# Side-chain replacements in a minibinder against a Methanospirillum nucleotidyltransferase domain

The starting design was an 87-residue helical minibinder directed at a nucleotidyltransferase domain-containing protein from Methanospirillum.

Target: MKGGFHIFSVEILVISMISREQMVRTDPVVEDAISRYISRVREIFGESICQVLLFGSYARGEAGPESDIDLLVITTDPGWDTEYRLITMGYQIFSETGVMLSVKVRTTGEFDRAGNVSFLRNVKQEGVLVG

Starting design: MSEESFEREVLEAAALAYELMKKHGIDPDSLGIDEERVKRLVEEAAKPKDPKPFLLYIFFNLLLRYSSSSPLKRDFRRLFREARAAR

Computed backbone of the complex, before any changes:
């Protein structure tokens, strides 16, 4: 049981993850903006950035020309100042690329307790790991 | 930019953010801003070419912490676009 079902399940999971990444990476301008943002936040904040998740209409493949790109940044470094800096870096990327990033910031604890916030439950269900 | 023009843009951005909060029933305390943070925001707003779009972006993203409503996002995009076009 373990070997057969485990191998099959892993392959299905990998295929699903690859398909979601391919969907996200269909717009090179958006892909470049996300890549710049991730590189910059990791350069400045290092290990305190746990994950960056893409969610919302773009992750669902429903984005239009005027859609913003919804990013959730999961950090171990709580506080208004960290959130402010992560948001400000989103404006820097907008200034460079024209891509509107809507940046939400949560701690690992807040994300783990997502049952109290329907938005975070939706991100857990539909979010695409981008960095 | 003159001091008077900068101050006007900062005040206009704050007024627009306040009206947005009122329209959508959002508590202004949701921005998490005190006197020290206001000073930092004003200092940072002097760096970009146009302070009002910058401040609107910051306020909006802070508000998104508590809401992802489509009407809020639509109102923000309108205000942001208008602020950029006025420049």

The binder's second and third helices lay against a target helix bearing Trp80, Tyr84, Ile87 and Tyr91. The third also met a target strand around Val103, while the fourth reached target Phe94, Met100 and an acidic loop. All structures and binding outcomes here were computed, with no experimental measurements behind them. Each design was built from the template, the best design up to that point.

## 1. Positions 31 and 40

The binder received tyrosine in place of Leu31, whose backbone hydrogen-bonded to target Trp80, and lysine in place of Arg40, which paired with target Asp81 and packed against Tyr84. The variant was predicted to perform worse than the template. Lys40 kept the packing, but both polar links disappeared, and either loss may have mattered.

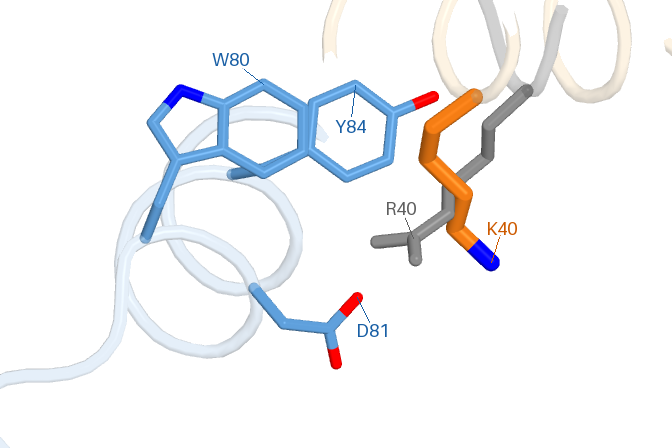
Lysine in place of Arg40 near target Trp80, Asp81 and Tyr84, with the old side chain gray, the new one orange and target residues blue. Only one of the repeated predictions is pictured each time, with dashes for its possible hydrogen bonds; the discussion ignores those that don't recur across predictions.

## 2. Positions 41, 44 and 61

Threonine went in place of Leu41 and glutamine in place of both Glu44 and Asn61. The first two had rested on target Tyr84, while Asn61 touched target Ile87 and hydrogen-bonded to the Val103 backbone. The modelled grip was far worse. Thr41 gained a hydrogen bond to target Tyr84, but three binder residues stopped packing on that ring, probably a poor trade. Gln61 also lost the backbone bond.

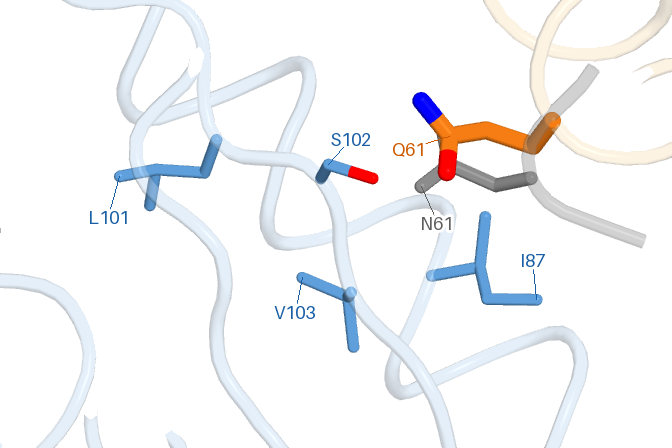
Glutamine in place of Asn61, with target Ile87, Leu101, Ser102 and Val103.

## 3. Positions 37, 53 and 62

This design had phenylalanine in place of Arg37, isoleucine in place of Pro53 and phenylalanine in place of Leu62. Arg37 had touched target Trp80, Pro53 had grazed target Tyr91, and Leu62 had contacted target Trp80, Glu83 and Ile87. The predicted interaction suffered greatly. Both phenylalanines kept their predecessors' partners, so the contacts offered little explanation.

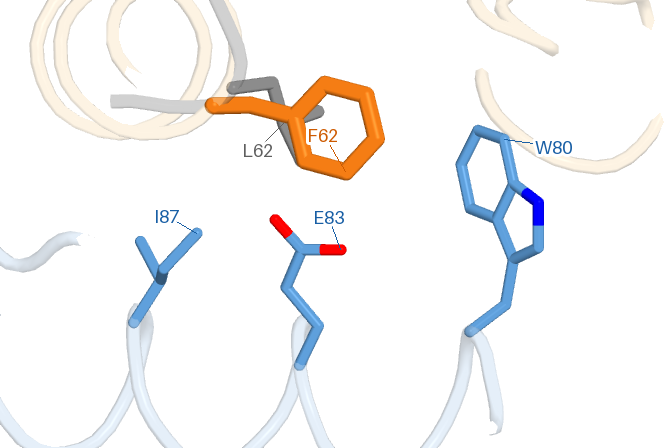
Phenylalanine in place of Leu62, with target Trp80, Glu83 and Ile87.

## 4. Position 40

The sole replacement was glutamine in place of Arg40, the partner of target Asp81 and Tyr84. Predicted binding was probably indistinguishable from the template's, and the template was retained. Gln40 still packed on target Tyr84, and its new hydrogen bond to target Trp80 apparently offset the lost salt bridge.

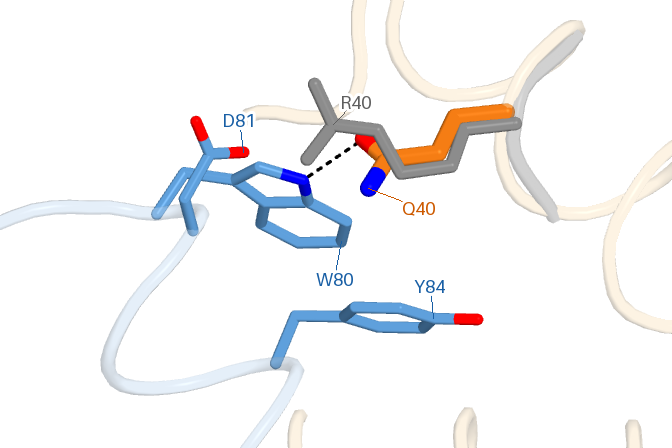
Glutamine in place of Arg40, with target Trp80, Asp81 and Tyr84.

## 5. Positions 32, 61 and 80

Alanine went in place of Gly32, aspartate in place of Asn61 and tryptophan in place of the binder's Phe80. The originals had respectively contacted target Trp80; Ile87 and Val103; and Tyr91, Phe94 and Met100. This variant was predicted to be much the weaker binder. It could not be placed reliably on the target, leaving the cause unresolved, although a charge beside hydrophobic target Ile87 was one plausible liability.

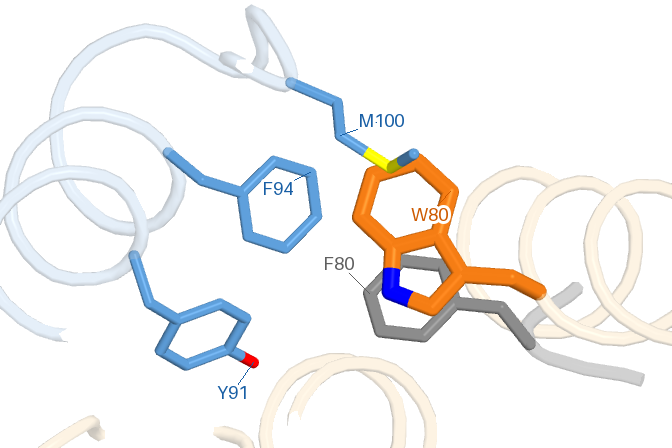
Tryptophan in place of binder Phe80, with target Tyr91, Phe94 and Met100.

## 6. Positions 62, 65 and 80

The binder took isoleucine in place of Leu62, aspartate in place of Arg65 and leucine in place of Phe80. Leu62 and Phe80 had provided hydrophobic packing, while Arg65 formed salt bridges with target Glu83 and Glu110. Predicted performance fell far below the template's. Asp65 paired with target Arg106 but faced the like charge of Glu83, Ile62 held no steady contact, and Leu80 missed target Tyr91. Repulsion and thinner packing may both have contributed.

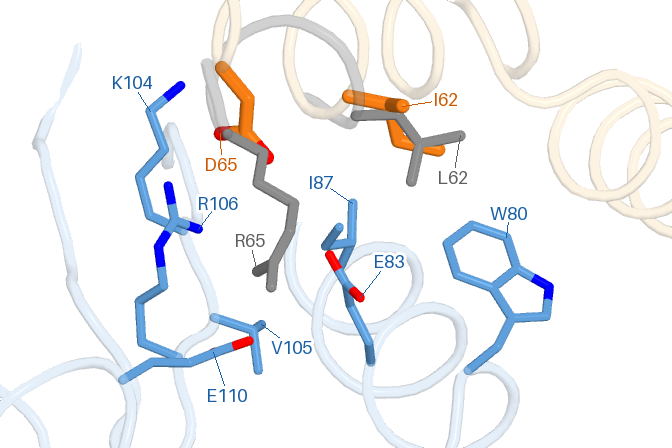
Aspartate in place of Arg65 and isoleucine in place of Leu62, with target residues including Trp80, Glu83, Arg106 and Glu110.

## 7. Positions 40, 44 and 67

Glutamate went in place of Arg40, glycine in place of Glu44 and aspartate in place of Ser67. The first two had packed on target Tyr84, and Ser67 had brushed target Lys104. The computed grip was worse. None of the new residues held a steady contact, and the reduced cover on target Tyr84 was a likely cost.

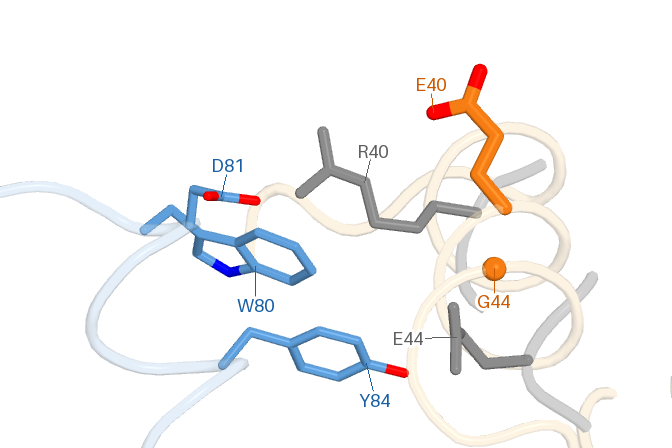
Glutamate in place of Arg40 and glycine in place of Glu44, with target Trp80, Asp81 and Tyr84.

## 8. Position 44

This design carried only glycine in place of Glu44, which had lain against target Tyr84. The modelled interaction suffered severely. Binder residues 40 and 44 both lost their hold on the ring. Glycine has no side chain to pack and tends to destabilize helices, either of which could have mattered. The contacts did not explain why the loss exceeded that in design 7.

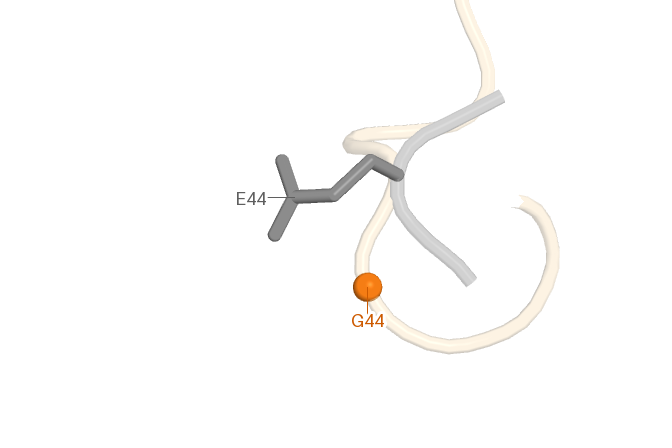
Glycine in place of Glu44, with the old binder laid onto the new pose and no target residue close enough to draw.

## 9. Positions 31, 32 and 62

Isoleucine went in place of Leu31, and phenylalanine in place of both Gly32 and Leu62. All three had contacted target Trp80, the first two through backbone hydrogen bonds. The variant was predicted to bind more loosely than the template. Phe62 additionally reached target Tyr84, but both hydrogen bonds vanished, perhaps because the loop depended on glycine's flexibility.

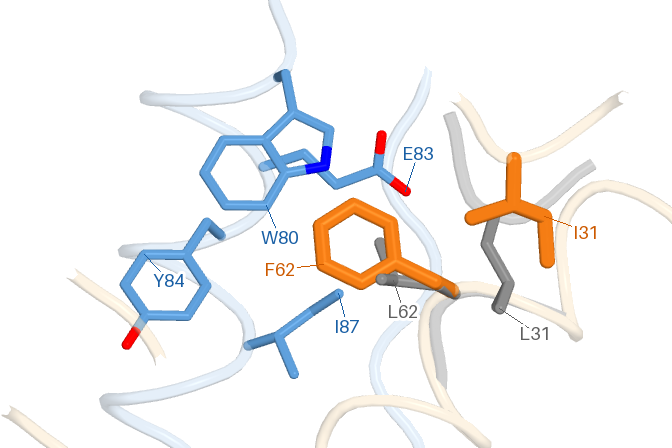
Phenylalanine in place of Leu62 and isoleucine in place of Leu31, with target Trp80, Glu83, Tyr84 and Ile87.

## 10. Positions 41, 54 and 64

This design had arginine in place of Leu41, valine in place of Phe54 and tyrosine in place of Leu64. These had respectively touched target Tyr84; Thr88 and Tyr91; and Ser102 and Lys104. It was computed to be a far weaker binder. No dependable arrangement of the complex emerged, so no single replacement could be blamed.

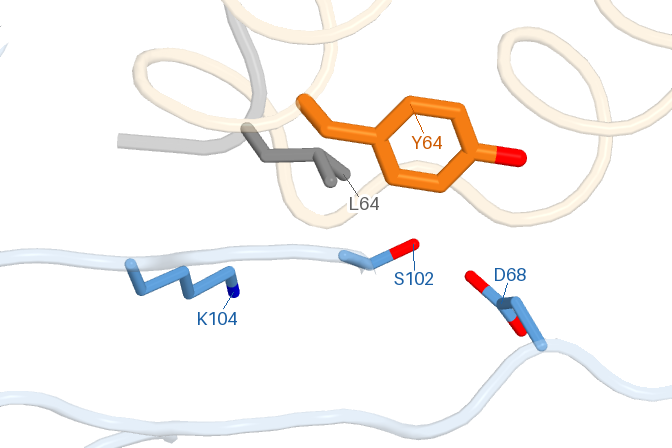
Tyrosine in place of Leu64, with the variant laid onto the earlier design's pose beside target Asp68, Ser102 and Lys104.

## 11. Positions 37 and 81

Alanine went in place of Arg37, which packed on target Trp80, and histidine in place of Arg81, which paired with target Glu66. The variant performed worse in the prediction. Ala37 still touched target Trp80, but His81 formed no salt bridge, plausibly because histidine is shorter and mostly uncharged. Binder Arg40 and Leu62 also lost some packing.

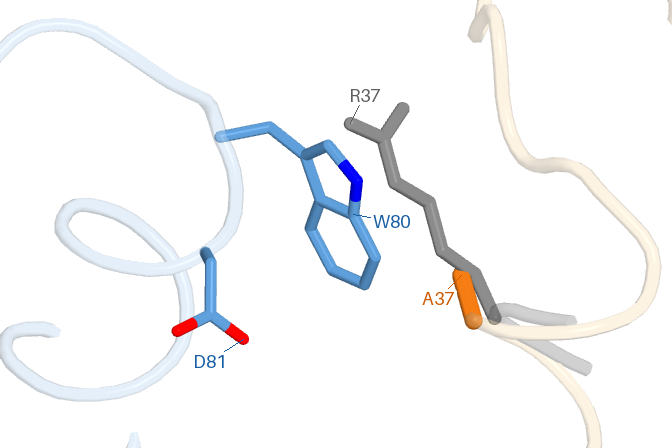
Alanine in place of Arg37, with target Trp80 and Asp81.

## 12. Positions 40 and 41

The binder received glutamine in place of Arg40 and isoleucine in place of Leu41. Both originals had packed on target Tyr84, with Arg40 also pairing with target Asp81. The predicted grip improved, and this design became the template. Gln40 again hydrogen-bonded to target Trp80, Ile41 spanned both aromatic rings, and binder Glu44 gained a salt bridge to target Arg85. Since Gln40 alone had been neutral, the gain probably came from isoleucine's branched side chain, alone or in partnership with the glutamine.

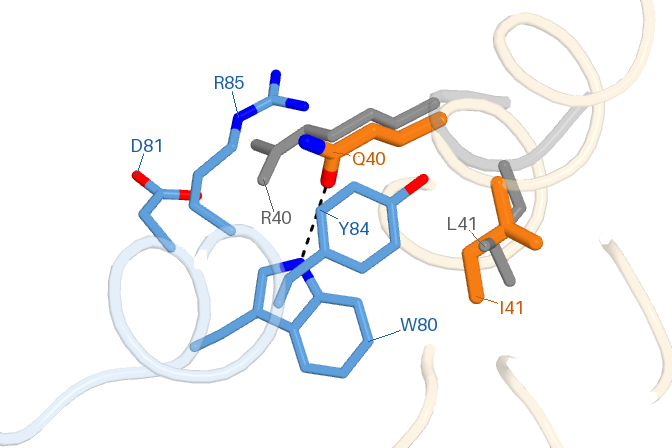
Glutamine in place of Arg40 and isoleucine in place of Leu41, with target Trp80, Asp81, Tyr84 and Arg85.

## 13. Position 44

Isoleucine went in place of Glu44, which now packed on and hydrogen-bonded to target Tyr84 and paired with target Arg85. The computed interaction suffered heavily. Ile44 kept only the packing, and binder Gln40 lost both its contacts. As with glycine, the neighboring position 40 was disturbed, suggesting that glutamate helped organize this patch through its length and polar tip.

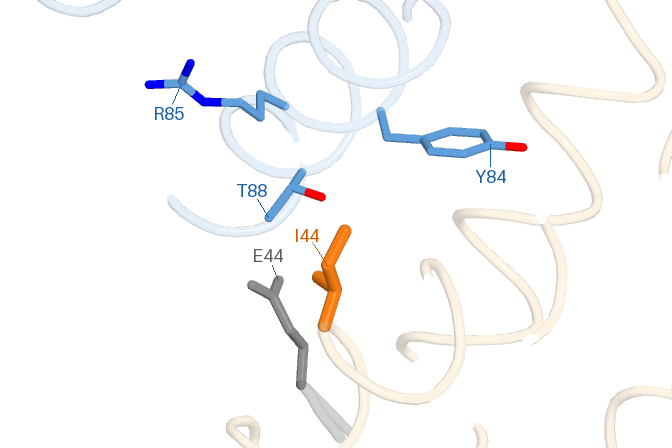
Isoleucine in place of Glu44, with target Tyr84, Arg85 and Thr88.

## 14. Positions 64 and 76

This design had phenylalanine in place of Leu64, whose backbone bonded to target Lys104, and isoleucine in place of Phe76, which rested on target Met100. Binding was expected to be looser than the template's. Phe64 touched target Ser102 but lost the backbone bond. Ile76 only grazed target Met100, and binder Phe80 lost it too, so either site could have been responsible.

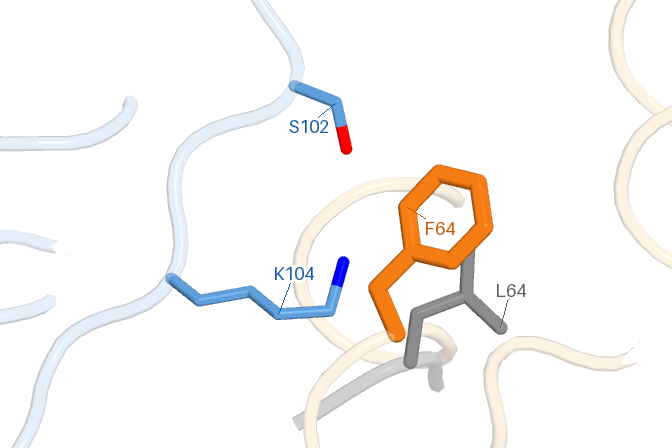
Phenylalanine in place of Leu64, with target Ser102 and Lys104.

## 15. Position 61

The sole replacement was alanine in place of Asn61, which in the starting design had touched target Ile87 and bonded to the Val103 backbone. The variant was predicted to be the stronger binder and became the template. Ala61 kept the packing without the hydrogen bond. A small, nonpolar, helix-favoring residue probably suited this site better than a polar group that had to shed water, consistent with the poor predictions for designs containing glutamine or aspartate here.

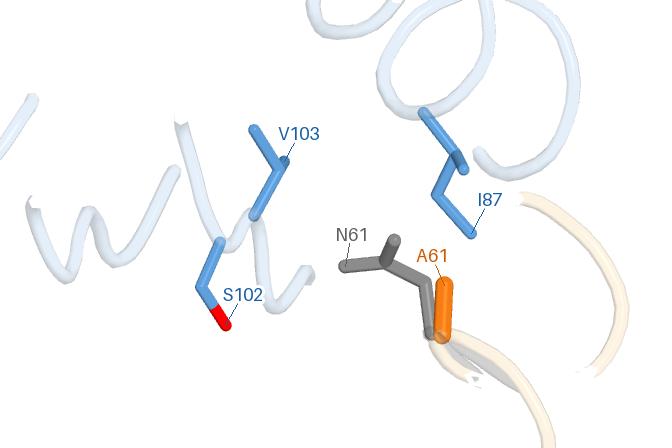
Alanine in place of Asn61, with target Ile87, Ser102 and Val103.

## 16. Positions 20, 53 and 60

Arginine went in place of Leu20, phenylalanine in place of Pro53 and lysine in place of Phe60. Pro53 had brushed target Tyr91, and the other two had no steady target contact. The variant was predicted to outperform the template, and all three replacements were kept. Lys60 formed a salt bridge with target Asp68, while Arg20 and Phe53 added no firm contact. Binder Pro48 gained packing on target Tyr91 and binder Tyr57 on target Phe94, although some packing was lost elsewhere. Charge pairing and resettling may both have helped, but no replacement was tested alone.

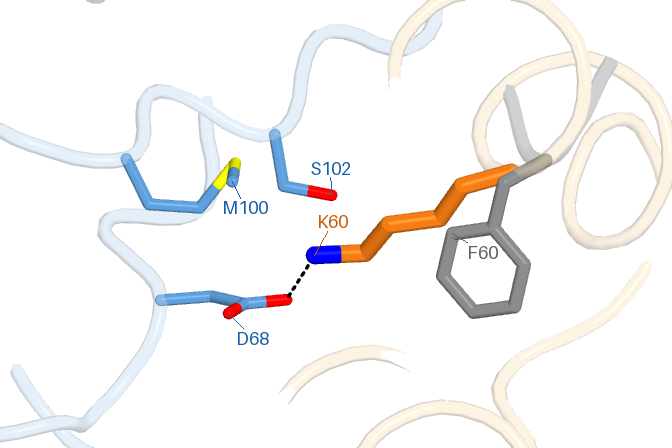
Lysine in place of Phe60, with target Asp68, Met100 and Ser102.

## The final design and the target's preferences

Design 16 was the best overall, with a confidently modelled interface and far better predicted binding than the start. It carried Arg20, Gln40, Ile41, Phe53, Lys60 and Ala61.

Final design: MSEESFEREVLEAAALAYERMKKHGIDPDSLGIDEERVKQIVEEAAKPKDPKFFLLYIFKALLLRYSSSSPLKRDFRRLFREARAAR

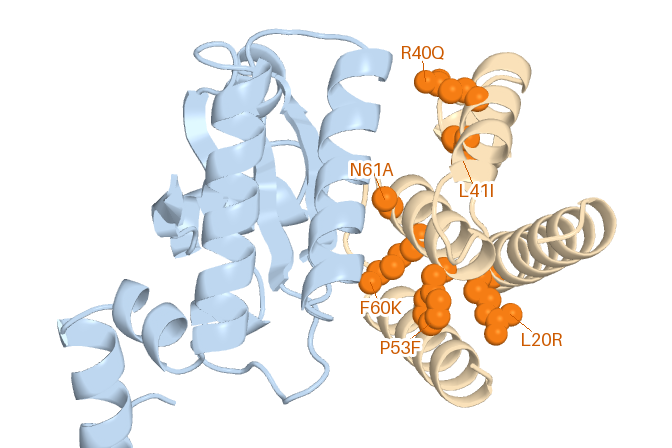
The final complex, with the target pale blue, the binder pale orange and side chains that differ from the start as orange spheres.

The predictions favored close cover of target Trp80 and Tyr84, with branched, hydrophobic isoleucine at binder position 41, glutamate at 44 and glutamine beside them at 40. Small, nonpolar alanine at 61 suited target Ile87. Binder Phe54, Tyr57 and Phe80 supplied aromatic packing across target Tyr91, Phe94 and Met100, though none was varied alone. Positive side chains at binder positions 60, 65, 73 and 81 matched target Asp68, Glu83, Asp70 and Glu66, respectively.

The predictions most clearly disfavored glycine or isoleucine at binder position 44. Evidence from combined replacements also argued, less firmly, against polar residues at 41 and 61, an acid at 65, aromatic rings at 62 and 64, and changes to the loop at 31 and 32.